Side-chain recognition between a helical minibinder and Cas2

The starting design was a 68-residue minibinder that laid its first and third helices against the CRISPR-associated endoribonuclease Cas2 from Cyanobacteriota. All structures and outcomes described here were computed, not measured, and real binding may differ.

Target sequence: MFYLICYDIVLDRRRNKVAHLLEGYGMRVQKSVFECVLTPDQRDMLQRRLNRYIKPNEDQVRFYPLSPRYRQKVLVLGLQPQREVDDVAFIV

Starting design: MTRIERLLEEAADLLKKLSPEKQKEFKQRLNQHLKDVKGMKGKAYRKAMTKFLNKMISDQVLAIEAQQ

Predicted structure:
Amino acid sequence: MFYLICYDIVLDRRRNKVAHLLEGYGMRVQKSVFECVLTPDQRDMLQRRLNRYIKPNEDQVRFYPLSPRYRQKVLVLGLQPQREVDDVAFIV
Amino acid sequence: MTRIERLLEEAADLLKKLSPEKQKEFKQRLNQHLKDVKGMKGKAYRKAMTKFLNKMISDQVLAIEAQQ
């Protein structure tokens, strides 16, 4: 499943750890936004690992699933992506 | 900090939450992997090590949950 993953994390050190973790699962497309193609097992493990870093009363992470049909409708203004997440081998 | 260093830090934090027996098991798995990647350089080393550490971390998470 394709996910858009957005986060708002108060502490810089936690935010850097979250960004590093997400770099193993997908592509950073904006400062706090990643695009990830995840199996159900990968999504579950990613969620468990993220929960270890965030503080629930300060931080937020959102997983937005996008169907293949609506993925193709994403409009990008300004700097264009040079490749898509489907074209990149991720290490996880 | 490199990606490998950050993964090692995550693995070390998880290791502290495991029983002494599990700690020895995961340390032995890491030592064996270091032997397996001996002589690898550059991108090949980084790819192999990162894949291993992400798998080890996943197993550590499941092992911690099994202790509860």

On binder helix 1, R3 rested on target I91 and R6 on target H20, while L14 and K17 lay against target R52. Binder E10 formed a salt bridge with target R49 and a hydrogen bond to target Y53. On helix 3, T50 and N54 met the target loop residues I91 and V92, respectively, and N54 and I57 contacted target R49. Further along, binder S58, V61, L62 and E65 together covered M45 and R48 on a target helix. This design served as the first lead.

Mutant 1. The binder bearing T50V was predicted to engage the target more tightly than the starting design. Both side chains rested on target I91. Valine has nearly the shape of threonine, with a methyl in place of the hydroxyl, and probably suited this nonpolar neighbour better. The mutant became the current lead.

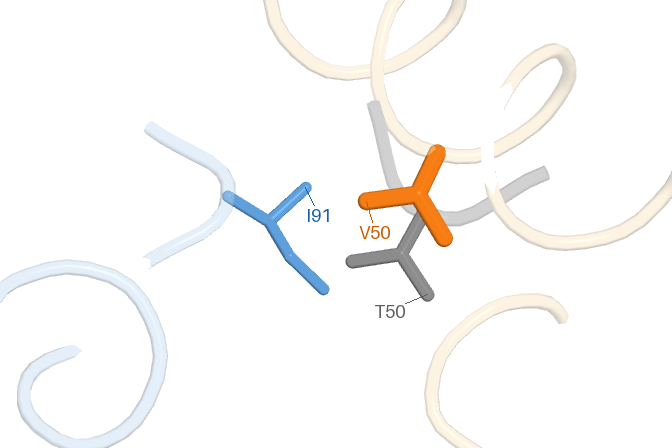
T50V beside target I91, with the old side chain in gray, the new one in orange and the target residue in blue. The close-ups each come from a single predicted structure, whose polar contacts are dashed; some don't hold up in repeat predictions, and the text doesn't count them.

Mutant 2. The computed outcome of E10F was a large loss of binding. The helix 1 glutamate had paired with target R49, and with phenylalanine in its place the binder could not be positioned reliably. Loss of the charge pair was a plausible cause, and E10 stayed.

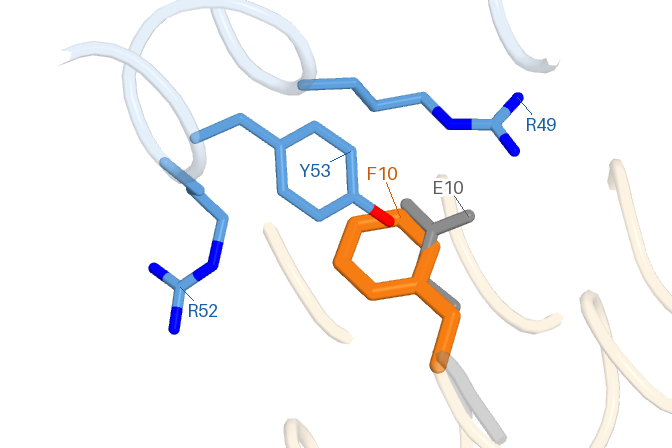
E10F laid onto the earlier design's pose, with target R49, R52 and Y53.

Mutant 3. Next to the current lead, the R3S+E10W variant was expected to bind far worse. It gave up the arginine lying on target I91 and the carboxylate facing target R49, and yielded no dependable model of the complex. The two effects could not be separated, and neither substitution was kept.

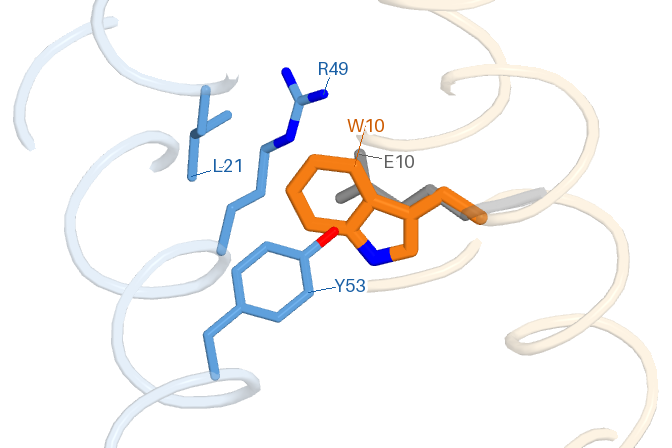
E10W overlaid on the earlier design's pose, with target L21, R49 and Y53.

Mutant 4. Following V50I, the modelled complex showed essentially unchanged binding. Isoleucine did not hold valine's contact with target I91, while elsewhere binder R6 gained a salt bridge to target E23. Either nonpolar side chain seemed acceptable, with no advantage in extra size, so valine remained.

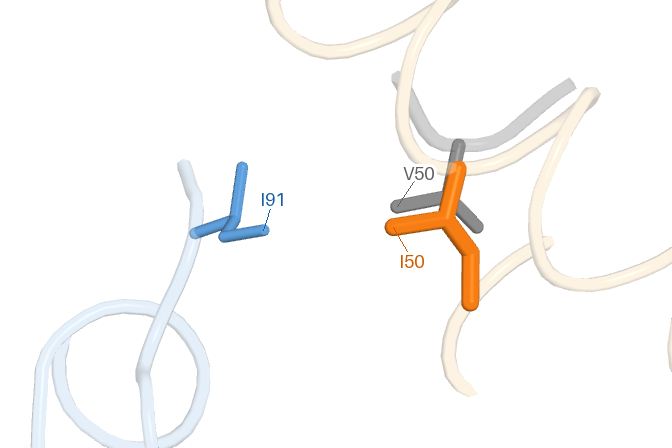
V50I beside target I91.

Mutant 5. The binder bearing E10L was predicted to engage the target far less tightly than the current lead, and was set aside. Leucine is close to glutamate in size but cannot form its salt bridge with target R49, and the binding geometry was again uncertain. Aromatic bulk alone was therefore unlikely to explain the earlier losses.

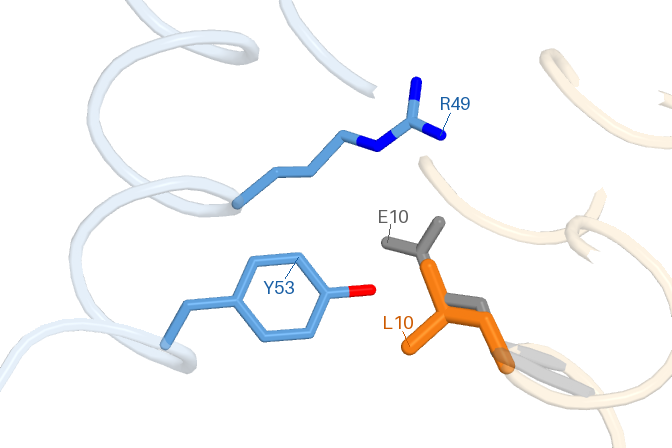
E10L laid onto the earlier design's pose, with target R49 and Y53.

Mutant 6. The expected outcome of E10Q+N54V was a large loss of binding. Both positions had engaged target R49: glutamine removed the charge of one, and valine the hydrogen-bonding group of the other. No trustworthy pose emerged. The result fitted a need for charge at position 10, although N54V may have contributed, and both were dropped.

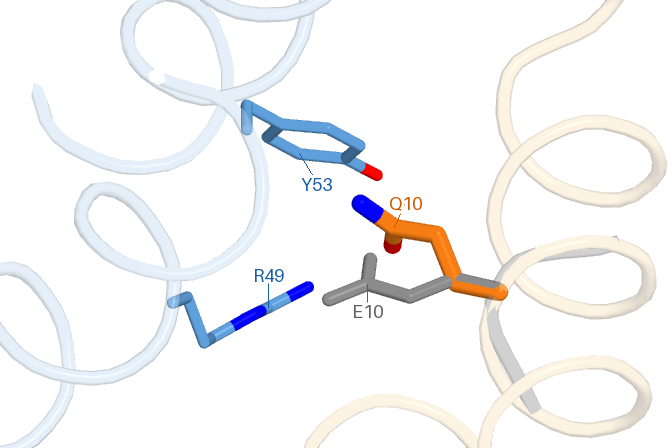
E10Q superimposed on the earlier design's pose, with target R49 and Y53.

Mutant 7. Next to the current lead, the K17E+K51I variant was predicted to bind far better. Binder K17 had held a positive charge close to target R52, whereas glutamate formed a salt bridge with it. On helix 3, K51 had only grazed target I91, whereas isoleucine settled against it. Binder K47 also came to rest on I91, and binder R3 and N54 gained hydrogen bonds to its backbone. Charge pairing and nonpolar packing may each have helped, but neither substitution was tested alone. Both were carried forward.

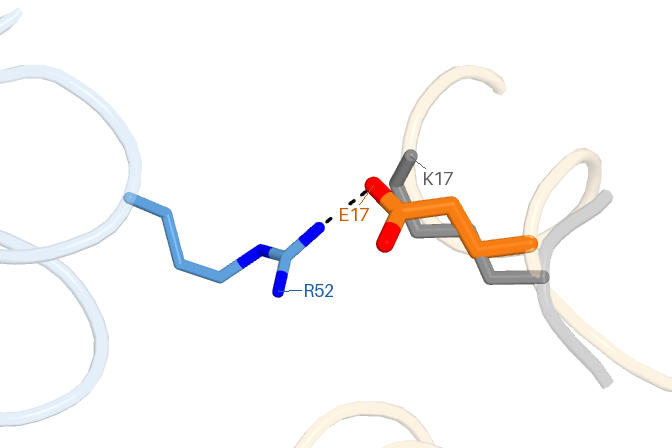
Binder K17E beside target R52.

Mutant 8. Following N54D, the modelled complex showed impaired binding. Aspartate stayed against target V92 and turned the hydrogen bond with target R49 into a salt bridge, but lost the bond to the backbone of target I91. The asparagine amide can donate a hydrogen bond, which a carboxylate cannot, and this apparently mattered more than another charge pair. N54 was retained.

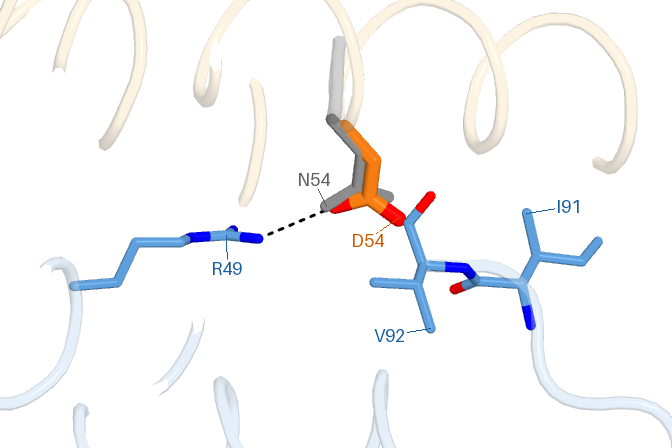
N54D among target R49, I91 and V92.

Mutant 9. The binder bearing S58I was expected to engage the target far less tightly than the current lead. Isoleucine touched target M45, as serine had. Binder D13 gained a salt bridge with target K17 and binder E65 leaned on target R48, but binder R3 lost its hydrogen bond to target I91 and K47 its packing there. The larger side chain may have shifted the binder's seating, and it was not kept.

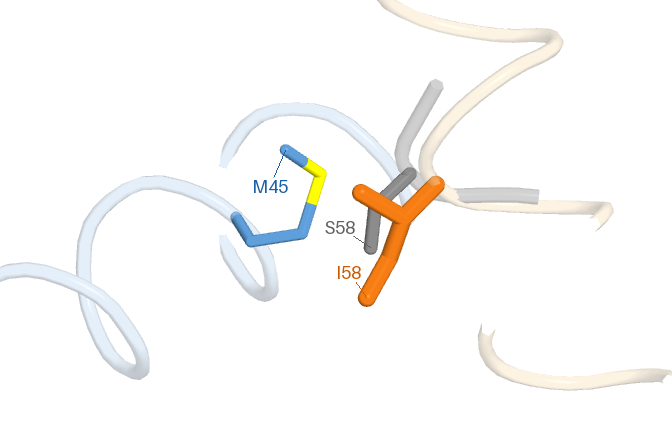
S58I beside target M45.

Mutant 10. The computed outcome of R6F was a large gain in binding. Arginine had rested only on target H20, whereas the phenyl ring lay among target K17, H20, L21 and Y53. Binder M1 also reached H20. The ring probably fitted a patch formed by aromatic side chains, leucine and the hydrocarbon stem of lysine. This mutant became the current lead.

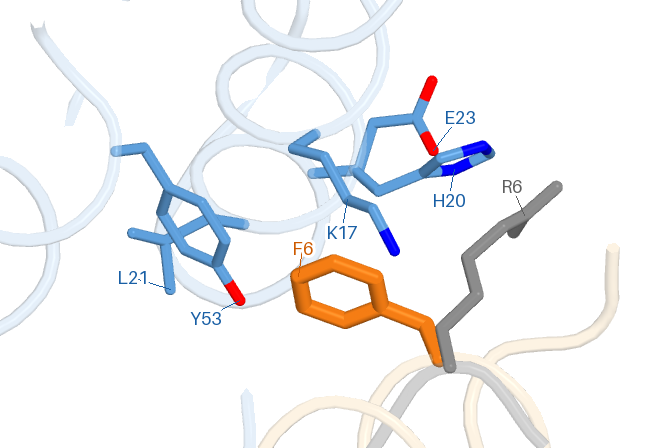
R6F with target K17, H20, L21, E23 and Y53.

Mutant 11. Next to the current lead, the F6R+E9K variant was predicted to bind far worse, and was discarded. Arginine kept target H20 and paired with target E23 but surrendered the ring's other contacts, while E9K broke a salt bridge to target K17. Binder M1 left target H20, and binder K47 and V50 left target I91. Undoing R6F could by itself explain a large loss, so the cost of E9K remained unknown.

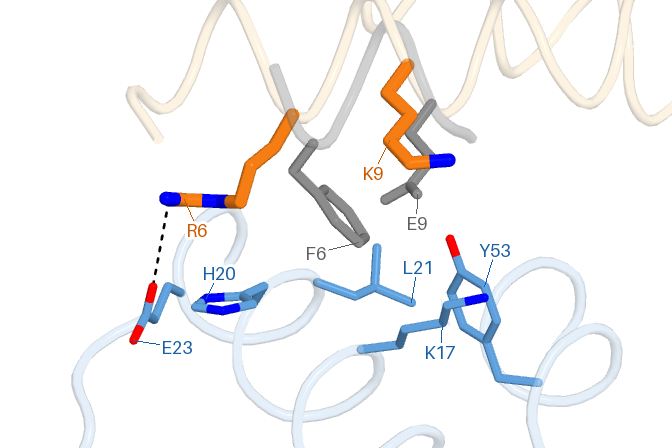
F6R+E9K with target K17, H20, L21, E23 and Y53.

Mutant 12. Following F6I, the modelled complex showed greatly impaired binding. Isoleucine touched target K17 and H20 but no longer L21 or Y53. Binder M1 lost its contact and N54 its backbone hydrogen bond, and new polar links from binder E9 to target R13 and binder E10 to target Y53 did not compensate. Hydrophobicity seemed insufficient without the reach of the ring, and F6 stayed.

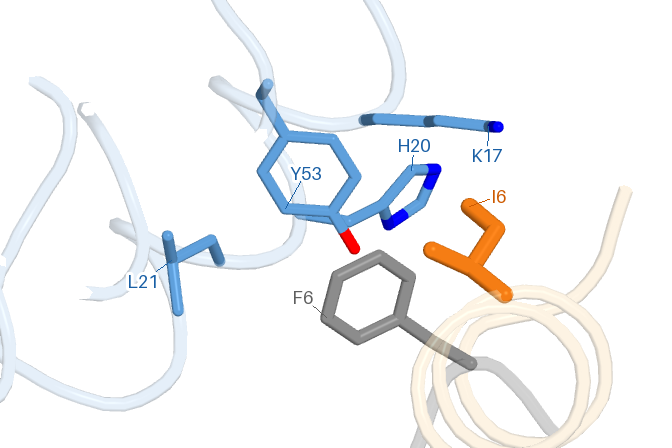
F6I with target K17, H20, L21 and Y53.

Mutant 13. The binder bearing K47A was predicted to engage the target about as tightly as the current lead. Alanine scarcely reached target I91, on which the lysine had lain, suggesting that this helix 3 contact contributed little. The lead was unchanged.

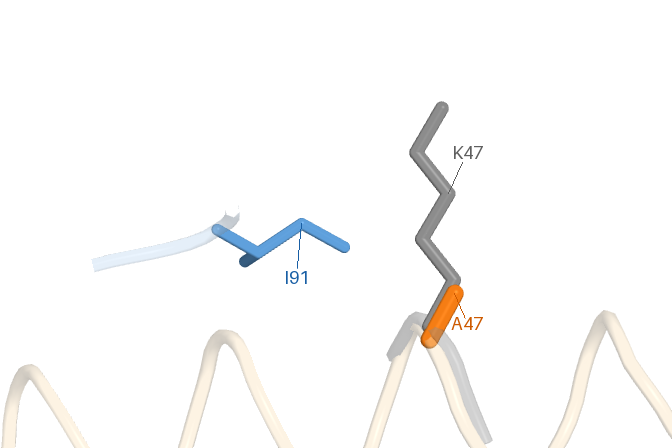
K47A beside target I91.

Mutant 14. The expected outcome of S58D+V61L was a large loss of binding. Aspartate remained on target M45. Leucine also kept M45 but exchanged valine's contact with target R48 for R49 and R52, and binder L62 came away from M45. Crowding along helix 3 was possible, though this mutant alone could not apportion the loss. Neither substitution was adopted.

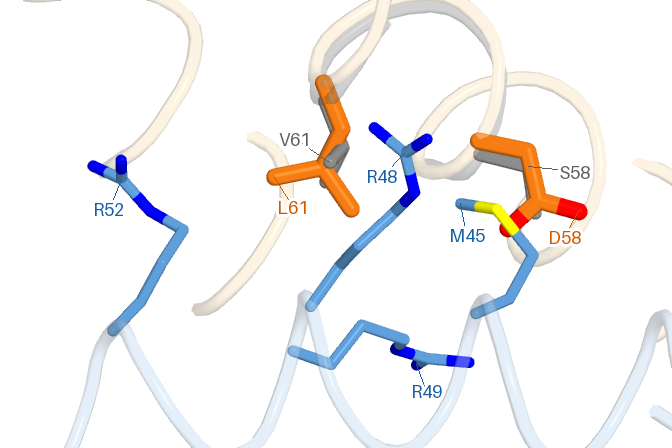
S58D+V61L with target M45, R48, R49 and R52.

Mutant 15. Next to the current lead, the S58D variant was predicted to bind worse. Aspartate stayed on target M45 and added a salt bridge to target R49, to no net benefit. Taken with S58I, this suggested that the site preferred a small, uncharged residue, and serine stayed. The loss was milder than in mutant 14, implying that V61L had added to the damage there.

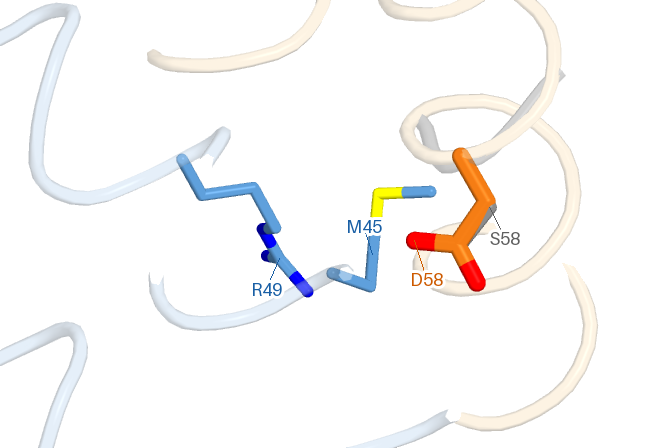
S58D beside target M45 and R49.

Mutant 16. Following D36N, the modelled complex showed no real change in binding. Neither side chain at this helix 2 position made lasting contact with the target, which probably explained the indifference. The substitution was not carried forward.

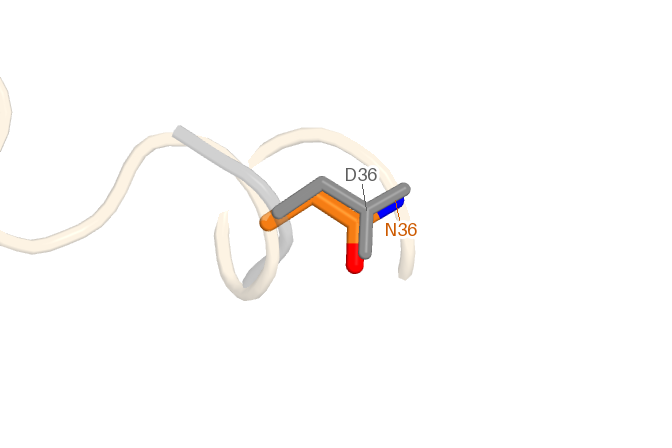
D36N, with no target residue near enough to be drawn.

Mutant 17. The binder bearing L7Q was expected to engage the target far less tightly than the current lead. Leucine had only brushed target R49 and glutamine made no stable contact, so direct interactions explained little. Binder K47 and N54, however, both lost their hold on target I91. The helix 1 leucine, which was retained, may have supported the packing of the binder's own helices.

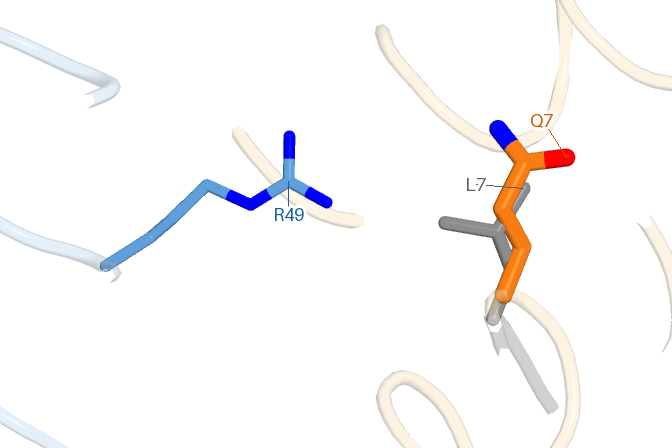
L7Q near target R49.

Mutant 18. The computed outcome of K47R was no real change in binding. Arginine lay on target I91 as lysine had. Together with K47A, this pointed to a tolerant position, and the current lead stood.

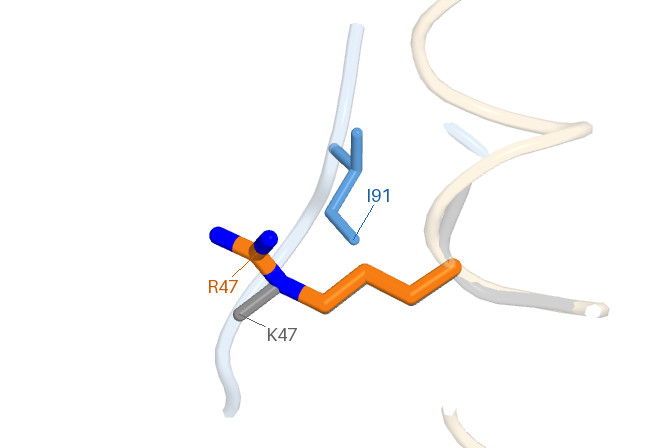
K47R beside target I91.

The best design overall was mutant 10, which carried R6F+K17E+T50V+K51I and was predicted to bind far better than the starting design, with a confidently modelled interface.

Final design: MTRIEFLLEEAADLLKELSPEKQKEFKQRLNQHLKDVKGMKGKAYRKAMVIFLNKMISDQVLAIEAQQ

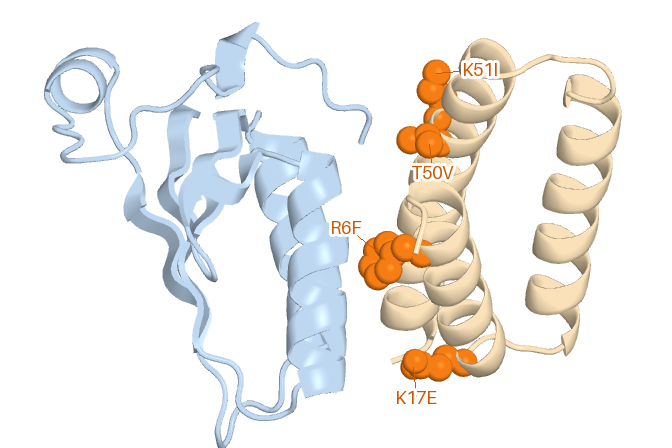
The whole final complex, with the target in pale blue, the binder in pale orange and side chains that differ from the start as orange spheres.

On binder helix 1, the predictions favored phenylalanine at position 6 for the target patch of K17, H20, L21 and Y53, glutamate at 10 for target R49, and leucine at 7, perhaps as structural support. On helix 3, they favored valine or isoleucine at 50, asparagine at 54 to link target R49 with the backbone of I91, and compact residues against target M45, namely serine at 58 and probably valine at 61. Glutamate at 17 facing target R52 and isoleucine at 51 on target I91 were favored as a pair. Binder positions 36 and 47 tolerated the substitutions tried. The predictions argued against removing the ring at 6 or the charge at 10, making 7 polar, enlarging 58, or placing aspartate at 54 or 58, even where it gained a salt bridge to target R49.